# Shaping a nanobody against a bS18 acetyltransferase

The target is [ribosomal protein bS18]-alanine N-acetyltransferase from Oceanospirillaceae.

Target sequence: MAEARALSAADLTALCDFQTLCFDPPWSEALLRRQLQKPDGLNLGLYDGGELIAFALCSRLFDEAELLQIAVLPQRRREGLGRRLLEDMMSRLACDGCQRLLLEVRASNAAALSLYRILGMQEDGRRRGYYSSASGTEDALLMSKTFTG

Starting nanobody, numbered sequentially: QVQLVESGGGSVQAGGSLRLSCAASGRDFSDSSMAWFRQAPGKERENVAVIRYWGGRQYYAESVKGRFTISRDNAKNTVYLQMNSLKPEDTAVYYCAAIERVGYGGGFHFLEYYWGQGTQVTVSS

In silico complex, binder last:
Amino acid sequence: MAEARALSAADLTALCDFQTLCFDPPWSEALLRRQLQKPDGLNLGLYDGGELIAFALCSRLFDEAELLQIAVLPQRRREGLGRRLLEDMMSRLACDGCQRLLLEVRASNAAALSLYRILGMQEDGRRRGYYSSASGTEDALLMSKTFTG
Amino acid sequence: QVQLVESGGGSVQAGGSLRLSCAASGRDFSDSSMAWFRQAPGKERENVAVIRYWGGRQYYAESVKGRFTISRDNAKNTVYLQMNSLKPEDTAVYYCAAIERVGYGGGFHFLEYYWGQGTQVTVSS
């Protein structure tokens, strides 16, 4: 099983392909390139046999980091890869002196919410009607985890 | 067209104070984090202070804690940096930044940065 490692420009094509499988709309190549090049970025991927199977994109500002995207290949879900990737990310952030990880998530995203709660994230607030949906709007949940130390 | 315009820079003696302002136009940034960065000659740009979009939480570089205060006035779409007890090492070009969260499919977002042109602060001993 591959270890999580920092992503770079060399991973751009794999990230672009991953985006089209997991997101509608996908992030553009230009956005991904900017994210990989940002000095405040922490971008991790898991590879298995040369294939990118999971990734997380994060940006740090002072003592806080914000999770921007996380995804696991659909056929590789239920293997604990999302949990493993976020644990690694949180460990790296805490080691570097970061105090907190923040994220926003659709209220209807039960799988992500379950993962975040297992990892000890708490709901800090709600933005009503923040996301568009087919039936109108949907709330965003604001979640965080404060690191010990 | 988005514009961030800094003002309030200038020259001051060590121990003095300055207040920087950053007026934004072309987009409402009340739901965005706002930040101040600085760049001294021959050094990389560094983050000085941030005021987060949520809860108004404020963060400061260690070198300025207790001396600098970031604040915002959302009605004026403006962010401020109050700089007290200035030191020669605070000499730099100060840049305002707006950090917008742009929504994306799947309940995720990316961060878009908007930058001002900078204002010079010079602290003499």

All structures and effects on binding described here are computed predictions, not laboratory measurements.

## CDR2 and CDR3 around the edges of the site

What verdict would you give R57→M + G107→S? Unfavourable: predicted binding drops. The binder's R57, in CDR2, forms a salt bridge with target E64, while G107, in CDR3, hydrogen-bonds through its backbone to target Y131. Methionine cannot keep the salt bridge, and serine may crowd the loop. The design has no reliable pose, and either substitution could be responsible.

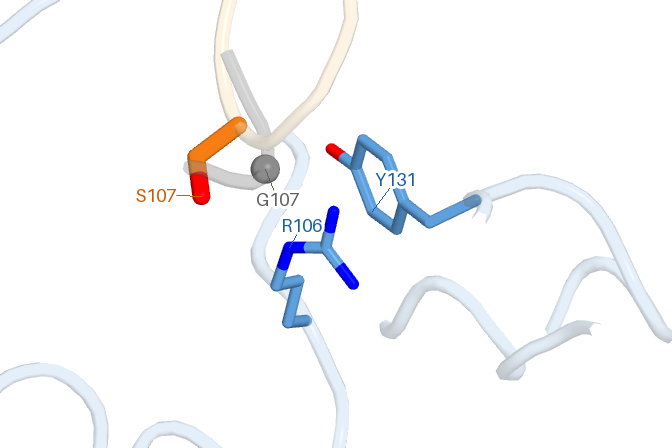
G107→S beside target R106 and Y131, with the old side chain in gray, the new one in orange and target residues in blue. Dashes in these pictures mark polar contacts in a single prediction; some don't hold up in repeat predictions, and the text doesn't count them.

Does I99→Y + G106→W bind more tightly than the current lead, still the starting nanobody? No, it is predicted to bind more weakly. These CDR3 residues only graze the target, I99 at L61 and G106 at R106. The variant cannot be placed with confidence, perhaps because large rings do not fit there.

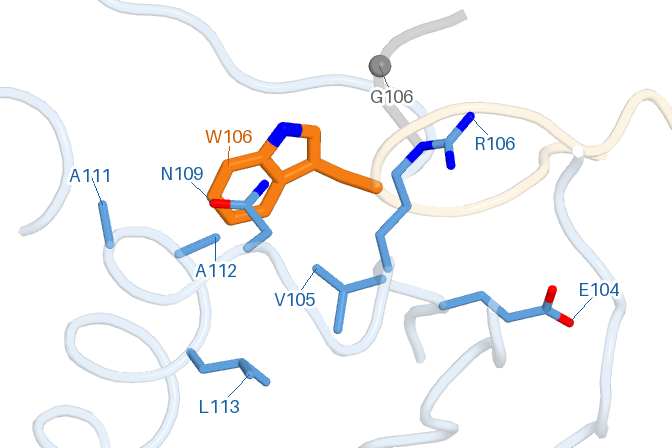
G106→W, overlaid on the earlier pose, near target E104, R106 and N109.

Is Y113→G likely to harm binding? Yes, and severely in the model. The binder's Y113 merely brushes target D40, so its contacts do not explain the result. The ring may support CDR3 itself, since no dependable pose emerges without it.

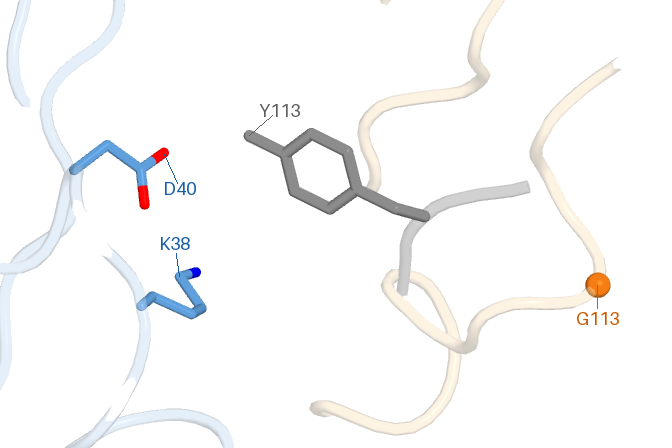
Y113→G, overlaid on the earlier pose, near target K38 and D40.

Does Y53→K + Y104→L raise predicted binding, lower it or leave it unchanged? It lowers it sharply. In CDR2, Y53 hydrogen-bonds to target E104. In CDR3, Y104 lies against target P25, P26, W27 and L31 and bonds to the backbone of P26 and S28. Two anchors change at once and the pose becomes uncertain, so neither can be singled out.

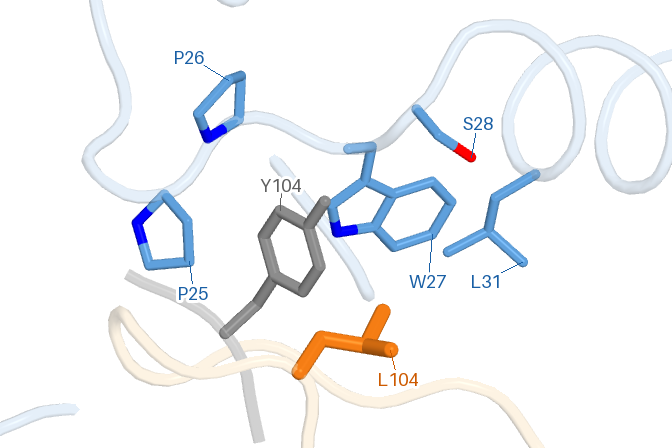
Y104→L beside target P25, P26, W27, S28 and L31.

## CDR3 beside the target's Y130 and Y131

How would you judge G107→L alone? Very unfavourably: modelled binding falls steeply, with no trustworthy pose. The binder's hydrogen bond to target Y131 uses backbone atoms, which leucine also has. The likely trouble is therefore a lack of room, or a backbone bend that only glycine adopts easily.

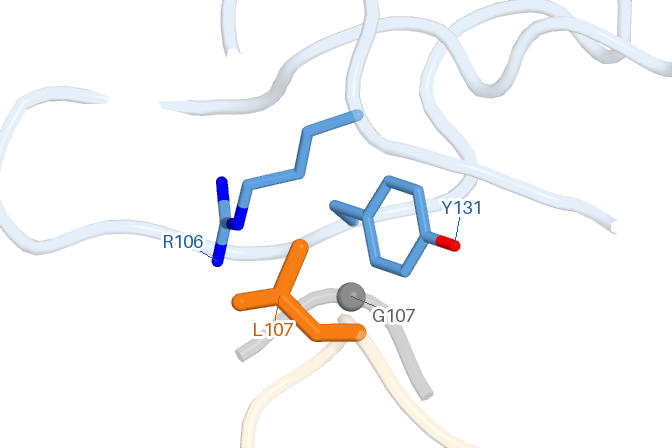
G107→L beside target R106 and Y131.

Would R101→Y + G107→W bind more tightly than the current lead? No, the prediction is far weaker binding, without a settled pose. The binder's R101 forms a salt bridge with target E104 and a hydrogen bond with target Y130. Tyrosine gives up that charge, while tryptophan replaces the apparently sensitive glycine. Both may contribute.

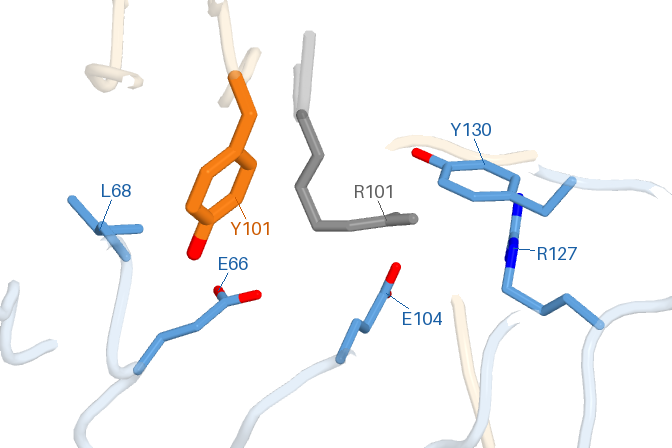
R101→Y, overlaid on the earlier pose, among target E66, E104, R127 and Y130.

Should we expect harm from G107→R + L111→I? Yes, predicted binding declines. The binder's L111 rests on target L68, and isoleucine stays hydrophobic but branches nearer the backbone. Arginine at 107 would bring bulk and positive charge near target R106. The new contacts are uncertain, though the result fits a preference for glycine.

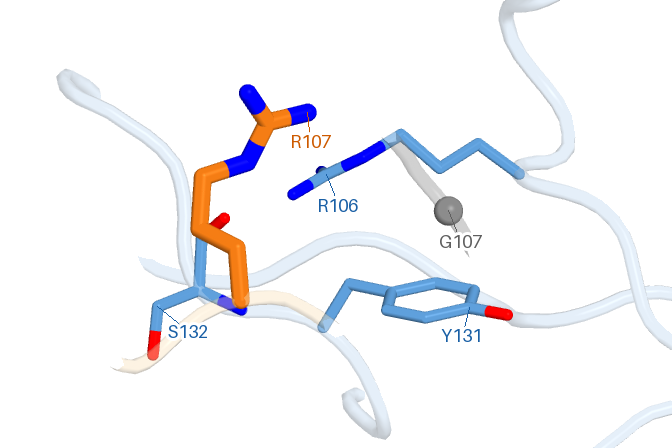
G107→R, overlaid on the earlier pose, near target R106, Y131 and S132.

Is binding increased, decreased or unchanged by G103→P? Increased, the model predicts, and this design becomes the current lead. The binder's G103 has no lasting contact with the target, whereas proline sits against target Y130. Proline rings pair well with aromatic faces, and the stiffer backbone may also help hold CDR3 in shape.

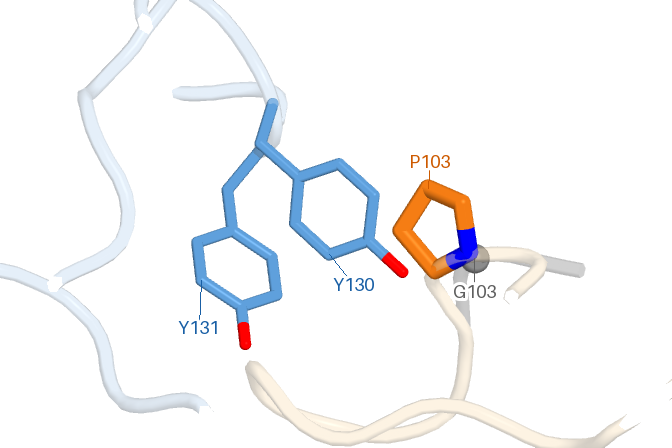
G103→P beside target Y130 and Y131.

## The target's strands and W27 loop

What is your verdict on F108→S + H109→S? Favourable: predicted binding rises, and both serines join P103 in the current lead. The binder's F108 lies against target F23, L68, Q69 and I70, and H109 hydrogen-bonds to target E66. In their place, S108 hydrogen-bonds to target W27 and Q69, while S109 bonds to target Y130 and pairs backbone to backbone with L68.

Elsewhere, the binder's R101 gains a bond to the backbone of target L67, and D31 trades its salt bridge with target R127 for a backbone hydrogen bond. Smaller side chains plausibly let CDR3 settle closer to the strand, though the credit belongs to the pair.

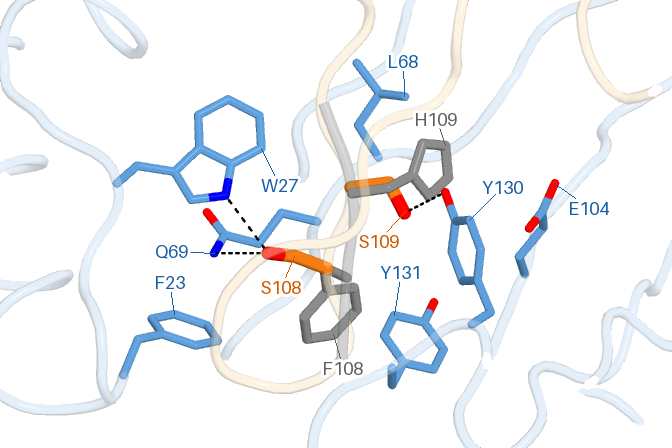
F108→S + H109→S among target F23, W27, L68, Q69 and Y130.

Does V50→L tighten binding over the current lead? No, binding is predicted to weaken. The binder's V50, in CDR2, touches target L61 and F62, but leucine keeps only F62. Binder R57 also stops packing against target E64, and Y59 loses a hydrogen bond to target R100. The longer side chain seems to nudge its neighbours out of place.

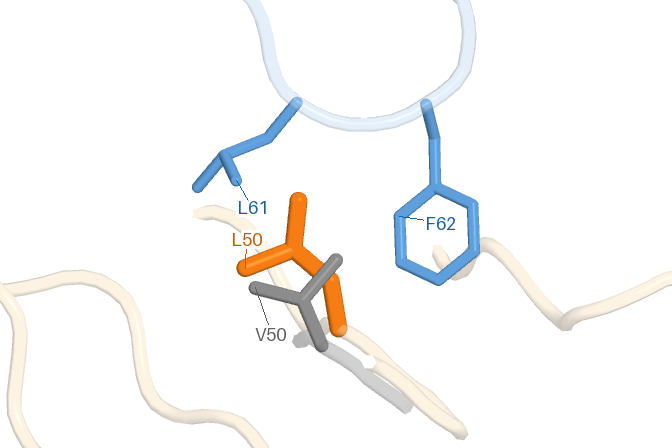
V50→L beside target L61 and F62.

Is G107→S + S108→V likely to be harmful? Yes, the predicted loss is large. Valine touches target F23, W27 and Q69 but cannot make the hydroxyl's hydrogen bonds, and S107 loses the backbone bond to target Y131. The binder's S109 also loses its bonds to target L68 and Y130. A new backbone bond from binder G106 to target R106 apparently cannot make up for this unravelling.

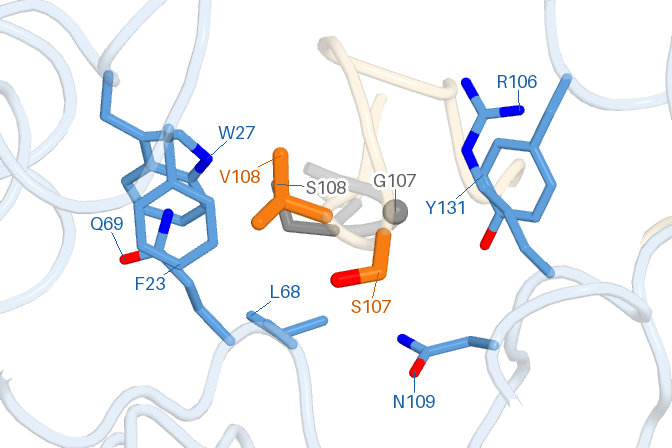
G107→S + S108→V among target F23, W27, Q69, R106 and Y131.

How would you classify the effect of W54→L + R101→E? Computed binding is greatly decreased. In the current lead, W54 covers target L102, L103, D124, L142 and M143, and R101 forms salt bridges with target E66 and E104. Leucine offers less surface, and glutamate would face two like charges. Either could explain why no convincing pose is found.

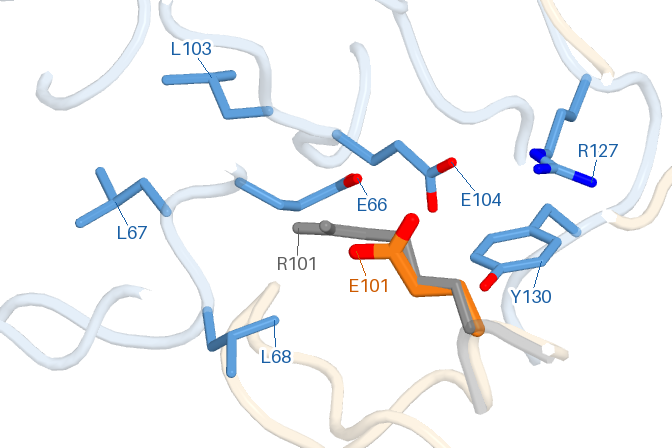
R101→E among target E66, L67, E104 and Y130.

What do you make of Y104→M + F110→Y? It is favourable: predicted binding improves, and both substitutions enter the current lead. Methionine keeps only the contact with target W27, giving up the tyrosine's hold on P25, P26 and L31. The binder's Y110 lies against target W27 and L31, just as F110 does. These contacts do not explain the gain, but they show that position 104 can do without a ring.

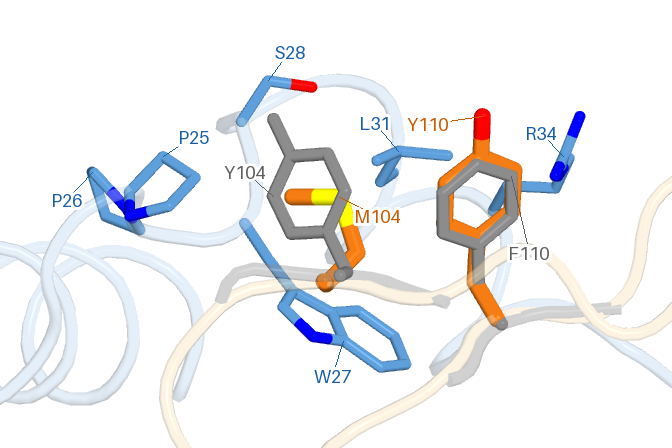
Y104→M + F110→Y beside target P25, P26, W27, L31 and R34.

## The rim around the target's R127 and Y130

Will V102→I bind more tightly than the current lead? No, predicted binding is essentially unchanged, and valine stays. Either side chain at this CDR3 position only skims target Y130, so the extra carbon seems to have little to do.

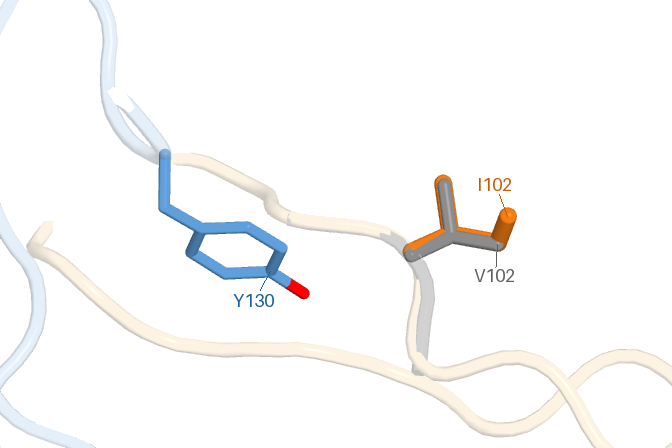
V102→I beside target Y130.

Would Y53→D + G107→L do harm? Yes, a great deal in the prediction. Aspartate gains a salt bridge with target R127 but replaces the hydrogen bond to target E104 with a close like charge. Leucine reaches target I70, A112 and Y116, yet the backbone bond to Y131 disappears, as does binder S109's bond to target Y130. Since G107→L is damaging alone, the aspartate's share is unclear.

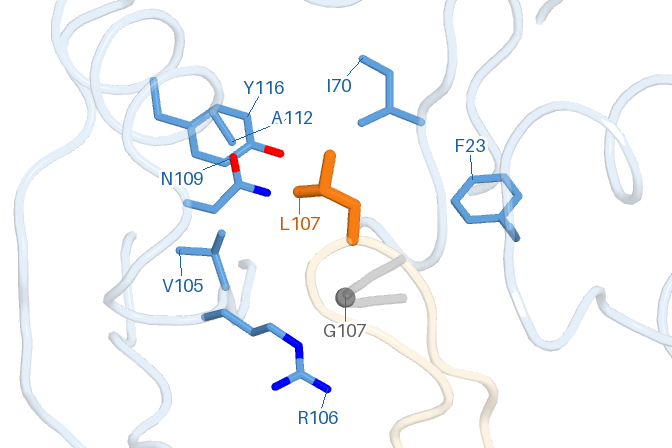
G107→L among target F23, I70, A112 and Y116.

Does Y53→W move binding up, down or neither? Neither: the prediction is about level, and tyrosine stays. Tryptophan gives up the hydrogen bond to target E104, remains against target R127 and adds contact with L142. The new packing may offset the lost bond.

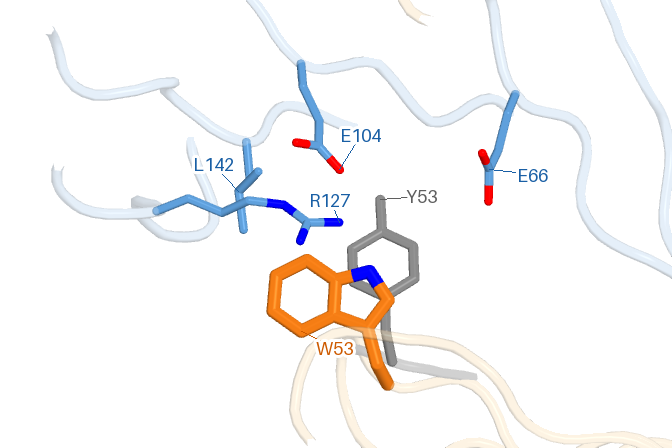
Y53→W among target E66, E104, R127 and L142.

What verdict would you give Y53→R + P103→F? Strongly unfavourable: predicted binding falls a long way. Arginine forms salt bridges with target E66 and E104 but sits near the positive R127. Meanwhile, binder R52 loses its salt bridge with target E66, and W54 its contact with target D124. Phenylalanine keeps proline's contacts with target Y130 and Y131 and adds E104, but lacks its rigidity. Competition between arginines or a looser loop could each be at fault.

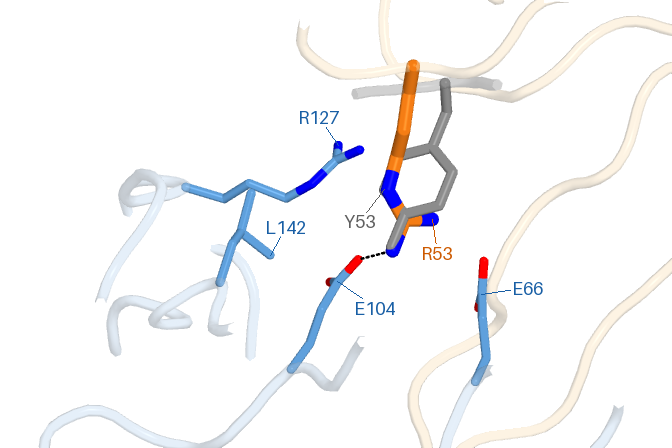
Y53→R among target E66, E104, R127 and L142.

## What the target asks of a binder

The best design carries G103→P + Y104→M + F108→S + H109→S + F110→Y. It has a confidently modelled interface and is predicted to bind far better than the starting nanobody.

Final sequence: QVQLVESGGGSVQAGGSLRLSCAASGRDFSDSSMAWFRQAPGKERENVAVIRYWGGRQYYAESVKGRFTISRDNAKNTVYLQMNSLKPEDTAVYYCAAIERVPMGGGSSYLEYYWGQGTQVTVSS

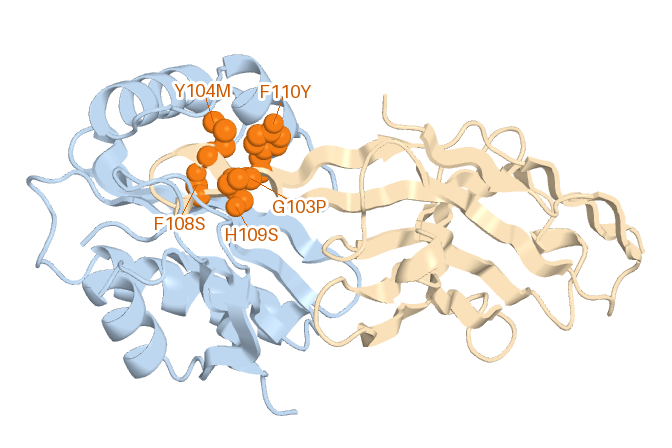
The final complex, with the target in pale blue, the binder in pale orange and the substituted side chains as orange spheres.

The predictions favour a binder that meets the target's acidic E64, E66 and E104 with arginines at 52, 57 and 101, and target R34 with E112. Around these charges, binder V50 and Y59 lie against target F62, W54 covers L142, and L111 rests on L68. Position 53, between target E104 and R127, accepts either tyrosine or tryptophan.

In CDR3, they favour proline at 103 against target Y130 and Y131, glycine at 107, and small polar serines at 108 and 109 that hydrogen-bond to target W27, Y130 and the L68 backbone. Methionine at 104 and tyrosine at 110 together suit target W27.

The clearest things to avoid are leucine at 50 or 107 and glycine at 113. Every other replacement of G107, every charged residue tried at 53 and both replacements of R101 also accompany weaker predicted binding, though always alongside a second substitution.